A nanobody against a Novosphingobium nuclear transport factor 2 family protein

The starting design is a nanobody (VHH) modeled against a nuclear transport factor 2 family protein from an unclassified Novosphingobium. All structures here are computed, so every effect on binding is a prediction rather than a measurement.

Target sequence, possibly one domain of the protein: MATPTELVTHFVDLWEKDDGFTEAVNSYFTDNTVWENHGLLTTTGKEQALGFYHEFSKATGMTGMKIDMLAIAETGNKVLTHRIDRIIDANGTEVMTVPVMGIFEIDNGKIAAWRDYFDTLKNSPPSQ

Starting nanobody: EVQLVESGGGLVQAGGSLRLSCVASGIITDRNILAWYRQPPGNERDWVATIWGIRLFYADSVKGRFTVSRDNAKNTLYLQMNSLEPEDTATYYCWDLLRSIWGQGTLVTVSS

Residues are numbered sequentially along each chain, without an antibody numbering scheme. In the binder's CDR2, W52 lies against target L40, F56, M96 and F118, while F57 covers target T60, V95 and M96. From CDR1, I33 touches target L40 and F56. In CDR3, L97 rests on target helix residues F52 and E55, and L98 on target strand residues L40 and L41. Binder framework residue W47 spans target K58 to G61. Each round makes swaps in the best design so far and is compared with it.

Round 1. What does W52Y+F57A do in CDR2? Result: The pair is predicted to be strongly deleterious. Binder W52 loses some ring area and F57 loses its ring altogether, and no reliable pose emerges. Both sit on largely nonpolar target surface around M96, so lost coverage is a plausible cause, though the swaps cannot be separated here.

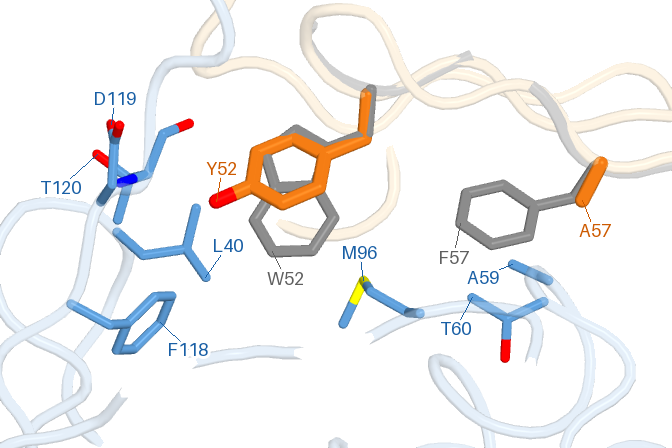
W52Y+F57A near target L40, T60, M96 and F118, with old side chains gray, new ones orange and target residues blue. Each close-up shows one of several predicted models, with close polar atoms joined by dashes; a bond that most other predictions lack is treated as absent in the text.

Round 2. How does I54L+F57S fare in the same loop? Result: A strongly deleterious effect is predicted. Binder I54 originally touches target S124, but the variant cannot be placed with confidence. Leucine is chemically close to isoleucine, whereas serine replaces a large hydrophobic ring with a small polar group. That makes F57S the likelier cause, without proving it.

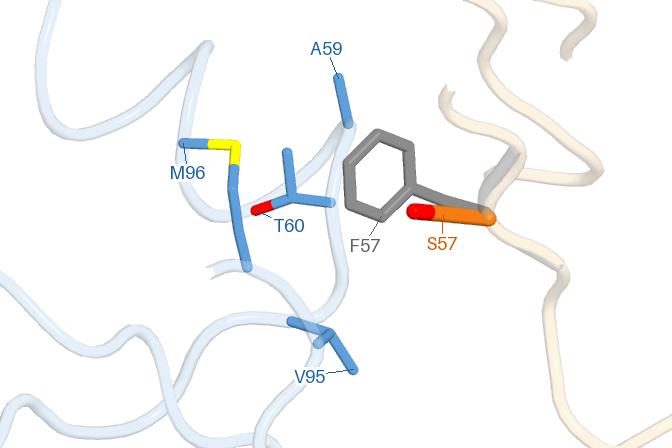
F57S beside target A59, T60, V95 and M96.

Round 3. What follows from D30W+N32S in CDR1? Result: These swaps are predicted to be beneficial, and both carry forward. Binder D30 only grazes the target loop from T120 to N123, whereas W30 settles against K122, perhaps using the nonpolar stretch of the lysine side chain. Binder position 32 has no lasting contact either way, although serine could contribute through loop shape.

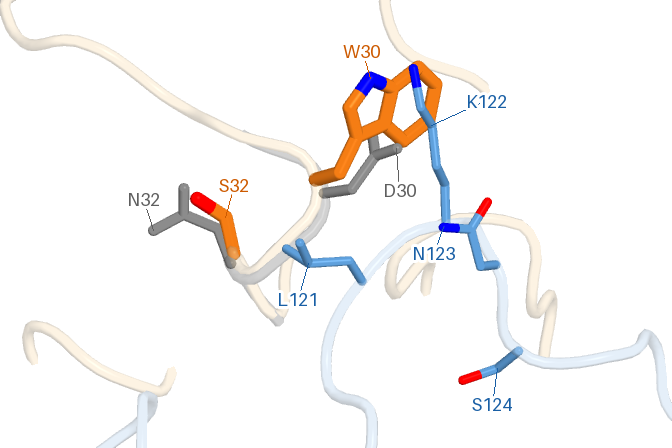
D30W+N32S with target L121, K122, N123 and S124.

Round 4. What happens with F57N in CDR2? Result: This swap is predicted to be strongly deleterious. The ring that covers target T60, V95 and M96 becomes a short polar amide, and the complex has no dependable pose. As a lone change, it shows how much the model relies on binder position 57, probably for hydrophobic packing.

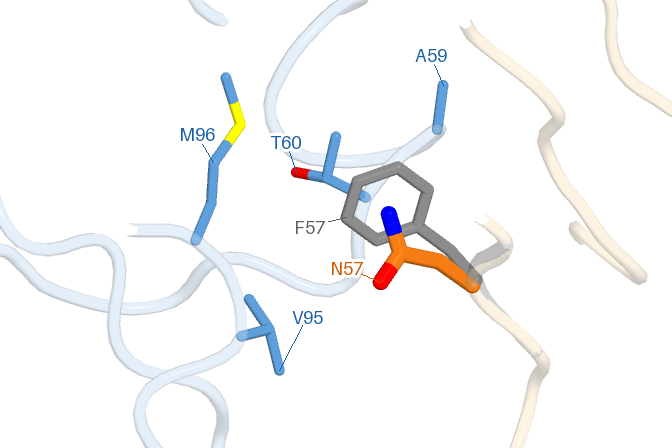
F57N near target A59, T60, V95 and M96.

Round 5. How does R31N+R55Q, spanning CDR1 and CDR2, compare? Result: The combination is predicted to be strongly deleterious. In the best design so far, binder R31 hydrogen-bonds to target T120 and binder R55 leans on target M96. Both amides are shorter and uncharged, and the binder's placement becomes uncertain. Either swap could be responsible.

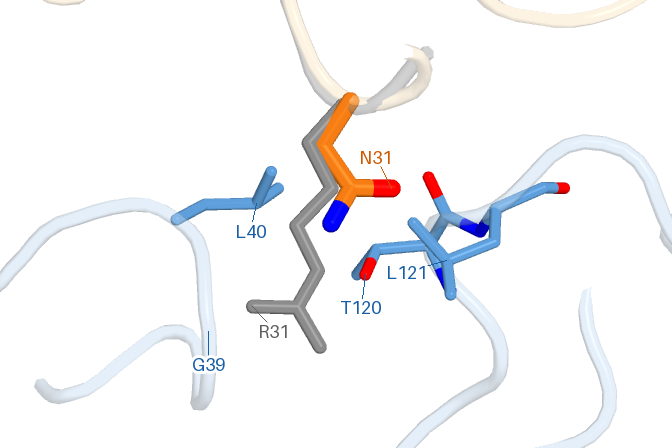
R31N with target G39, L40, T120 and L121.

Round 6. What is the effect of F57A alone? Result: The prediction is strongly deleterious, with no credible pose. Alanine is nonpolar but presumably too small to cover target T60, V95 and M96. Together with the asparagine variant, this suggests that binder position 57 needs bulk as well as hydrophobicity.

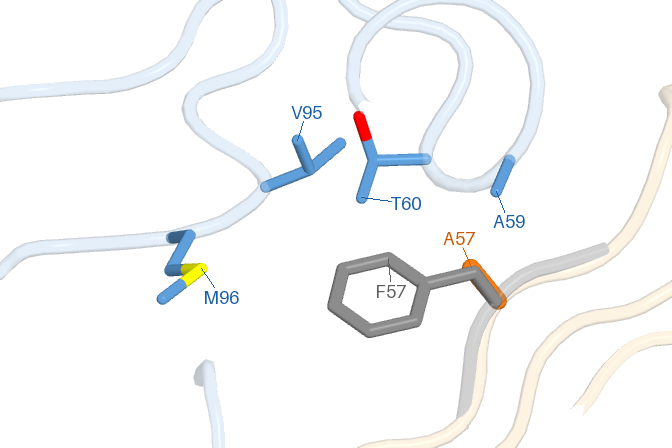
F57A beside target A59, T60, V95 and M96.

Round 7. What does R31H+I54S do across CDR1 and CDR2? Result: Together they are predicted to be strongly deleterious. Binder R31 reaches target T120, and binder I54 now rests on target K122. Histidine has less reach and serine less nonpolar surface, which may explain why no firm pose is found. Neither swap is isolated.

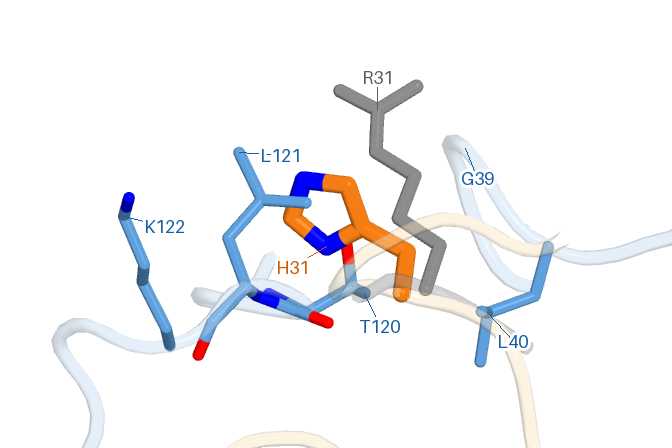
R31H near target G39, L40, T120, L121 and K122.

Round 8. How does I33L+I54L, in CDR1 and CDR2, turn out? Result: It is predicted to be strongly deleterious. Binder L33 still meets target F56, while L54 shifts from target K122 to N123, S124 and P125, forming a backbone hydrogen bond with N123. Elsewhere, binder T50 loses its packing on target A59, binder D60 its hydrogen bond to target N91, and binder L97 its contact with target E55. Changing the branching of two side chains apparently disturbs the wider fit.

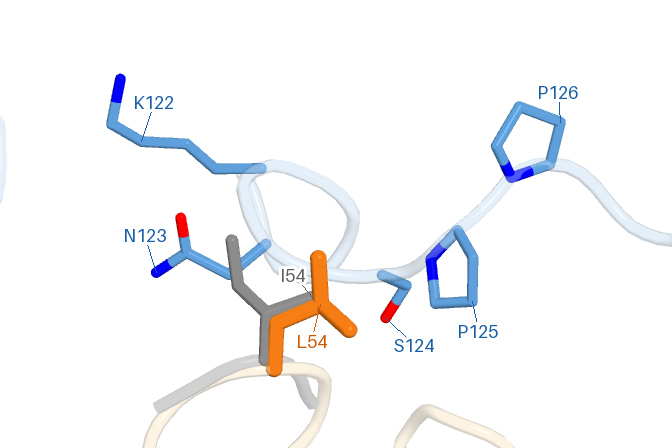
I54L along the target segment from K122 to P126.

Round 9. What about W30I in CDR1? Result: A strongly deleterious change is predicted. Isoleucine replaces the ring lying against target K122, and the model no longer positions the binder reliably. Hydrophobicity alone seems insufficient at binder position 30, where tryptophan's broad, flat face may be what suits the target loop.

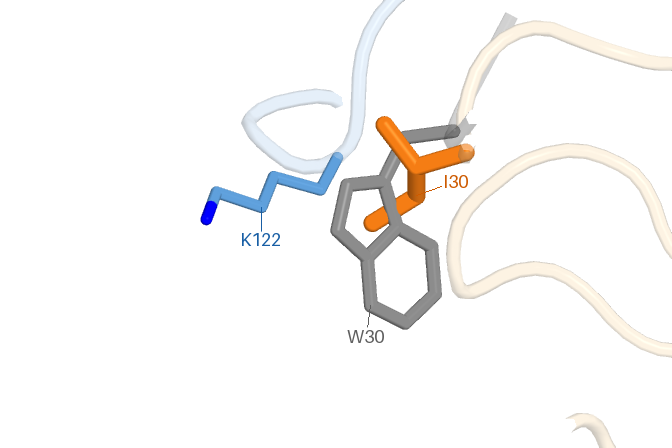
W30I next to target K122.

Round 10. What does L97F do in CDR3? Result: The swap is predicted to be deleterious. Binder L97 sits on target F52 and E55, whereas F97 touches target L40, F52, F56, S124 and P125 in a different binding pose. The larger ring may not fit the original arrangement, and its new contacts do not yield a better design.

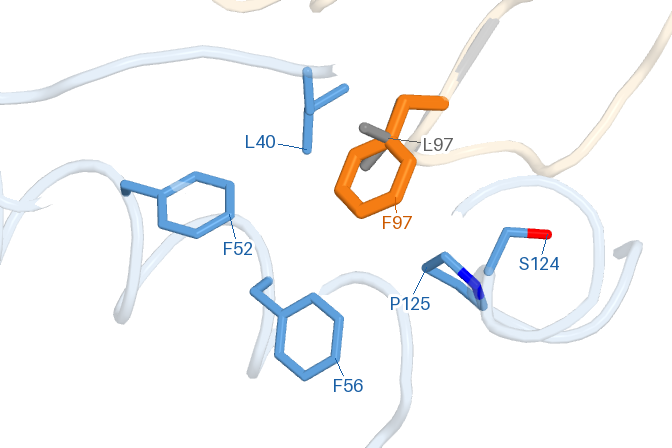
L97F with target L40, F52, F56, S124 and P125.

Round 11. How does L97E fare at that position? Result: Glutamate is predicted to be strongly deleterious and leaves the pose unresolved. It would put a negative charge beside target E55 and the nonpolar ring of target F52. Repulsion and lost hydrophobic contact are both reasonable explanations, and leucine remains the best of the residues tried here.

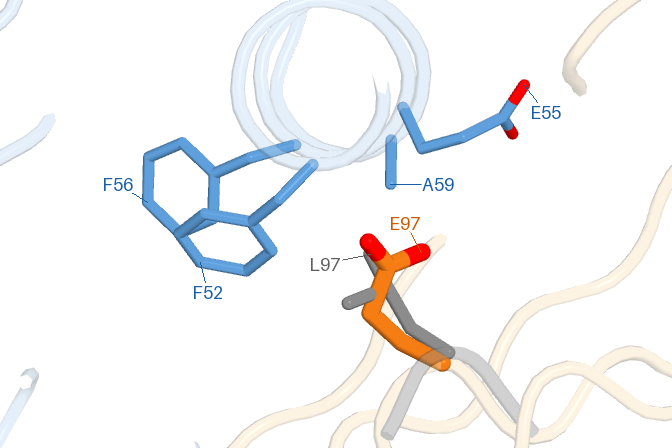
L97E near target F52, E55, F56 and A59.

Round 12. What comes of T50E+R55G in CDR2? Result: This pair is predicted to be strongly deleterious, with no trustworthy pose. Binder T50 fits against target A59 and hydrogen-bonds to its backbone carbonyl, a role that negatively charged glutamate is poorly suited to fill. Glycine also removes the side chain that meets target M96. Both changes could contribute.

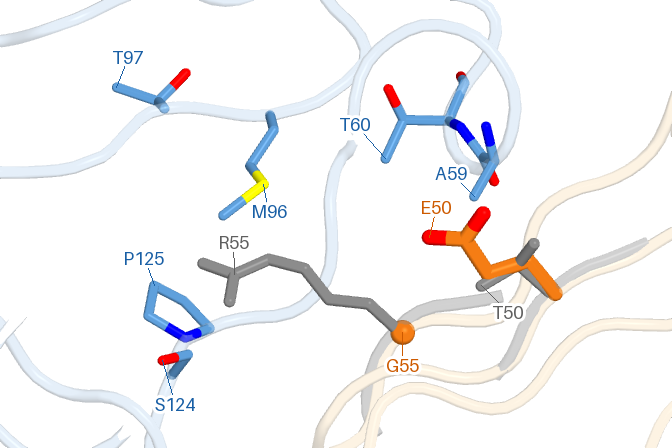
T50E+R55G with target A59, T60, M96 and T97.

Round 13. What is the effect of R55Y in CDR2? Result: Tyrosine is predicted to be beneficial and joins the best design so far. Binder Y55 keeps the contact with target M96, adds T120 and hydrogen-bonds to the backbone of T97. A ring tipped with a hydroxyl seems well suited to this strand. Binder I33 also gains target L40, and binder I54 gains target L121 and a backbone hydrogen bond with T120. These gains appear to outweigh lost packing of binder W47 on target K58 and binder T50 on target A59.

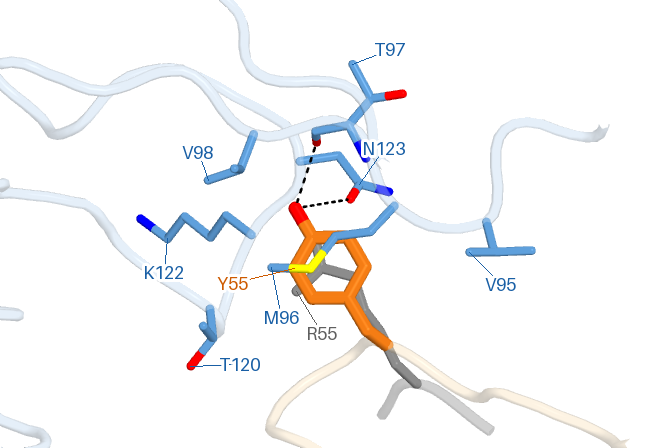
R55Y beside target V95, M96, T97, V98 and T120.

Round 14. How does Y55T+F57I compare in CDR2? Result: The two swaps are predicted to be strongly deleterious. Both rings around target M96 give way to smaller branched side chains, and no convincing pose remains. Threonine retains a hydroxyl but probably cannot reach the backbone of target T97. The share due to each swap is unknown.

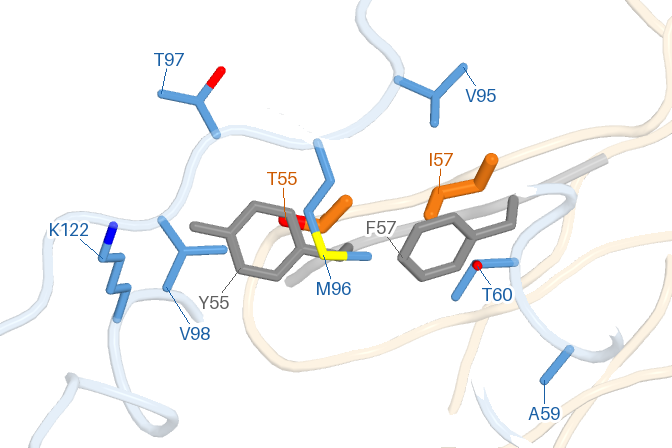
Y55T+F57I with target T60, V95, M96 and T97.

Round 15. What happens with G53R in CDR2? Result: Arginine is predicted to be strongly deleterious. Binder G53 only brushes target T120, while R53 forms a salt bridge with target E55 in an altered pose. The original arrangement may lack room for a long side chain, or the loop may need glycine's flexibility.

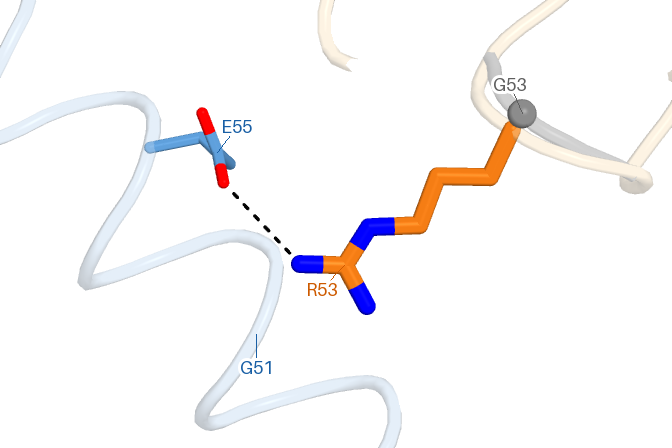
G53R with target G51 and E55.

Round 16. What does T29F+L98V do in CDR1 and CDR3? Result: A strongly beneficial effect is predicted, and both swaps are kept. Binder position 29 has no persistent target contact before or after, and binder V98 meets target L40 and L41 just as leucine does. Binder R31 loses contact with target G39. The contacts do not explain the gain, and neither swap can claim it alone.

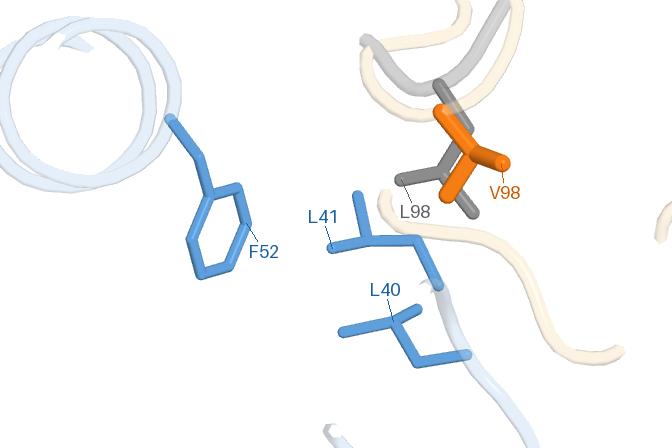
L98V near target L40, L41 and F52.

Round 17. How does G53I+F57L fare in CDR2? Result: The pair is predicted to be strongly deleterious. Binder L57 still touches target T60, V95 and M96, I53 presses on target T120, and Y55 gains target V98. However, binder W52 loses target F56 and T120, and binder I54 loses its backbone hydrogen bond with target T120. Crowding at position 53 would fit the arginine result too, but the smaller side chain at 57 may also matter.

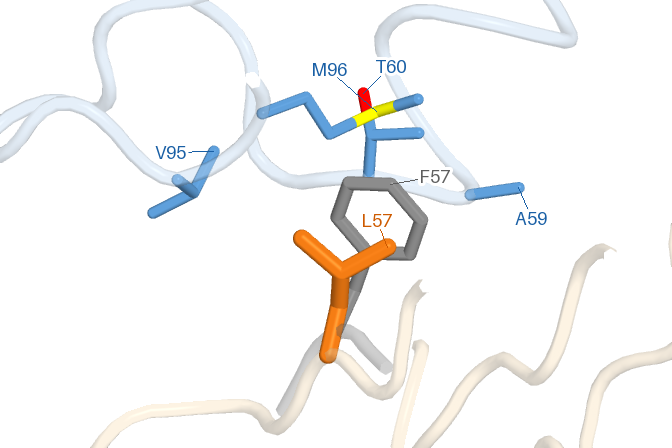
F57L beside target A59, T60, V95 and M96.

Round 18. What does I33M do in CDR1? Result: Methionine is predicted to be neutral, so isoleucine stays. Binder M33 keeps contact with target F56 but gives up L40. The site appears to tolerate this more flexible hydrophobic side chain without gaining from it.

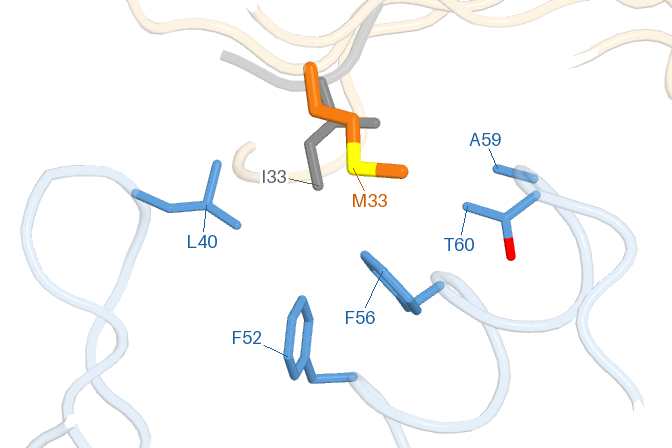
I33M with target L40, F52, F56, A59 and T60.

The best design overall carries T29F+D30W+N32S+R55Y+L98V. It has a confidently modeled interface and is predicted to be a large improvement on the start.

Final nanobody: EVQLVESGGGLVQAGGSLRLSCVASGIIFWRSILAWYRQPPGNERDWVATIWGIYLFYADSVKGRFTVSRDNAKNTLYLQMNSLEPEDTATYYCWDLVRSIWGQGTLVTVSS

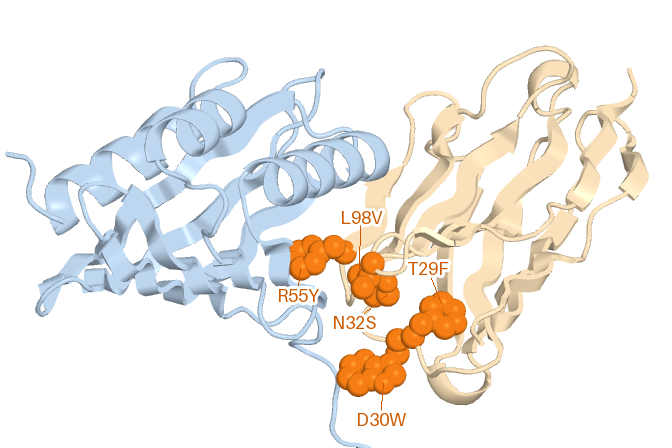
The whole final complex, with the target pale blue, the binder pale orange and side chains that differ from the start as orange spheres.

For this target, the predictions favor an aromatic CDR2 cluster around target M96. Binder W52 also covers target L40, F56 and F118, binder F57 spans target T60 and V95, and binder Y55 adds a hydrogen bond to the backbone of target T97. At the target's L121 loop, they favor a broad ring at binder position 30, with binder I54 close enough to bond to the backbone of target T120.

Medium-sized aliphatic side chains suit the neighboring surface: isoleucine or methionine at binder 33 against target F56, leucine at 97 against target F52, and valine at 98 against target L40 and L41, though valine is tested only alongside T29F. Binder W47 and T50 hydrogen-bond to the backbone of target A59. In the final model, binder framework residues D60 and K63 add a hydrogen bond to target N91 and a salt bridge to target D89, respectively.

The predictions argue against small or polar residues at binder 57, isoleucine at 30, bulk in place of G53, and either a negative charge or a phenyl ring at 97. They favor preserving the overall fit over adding a contact that displaces others.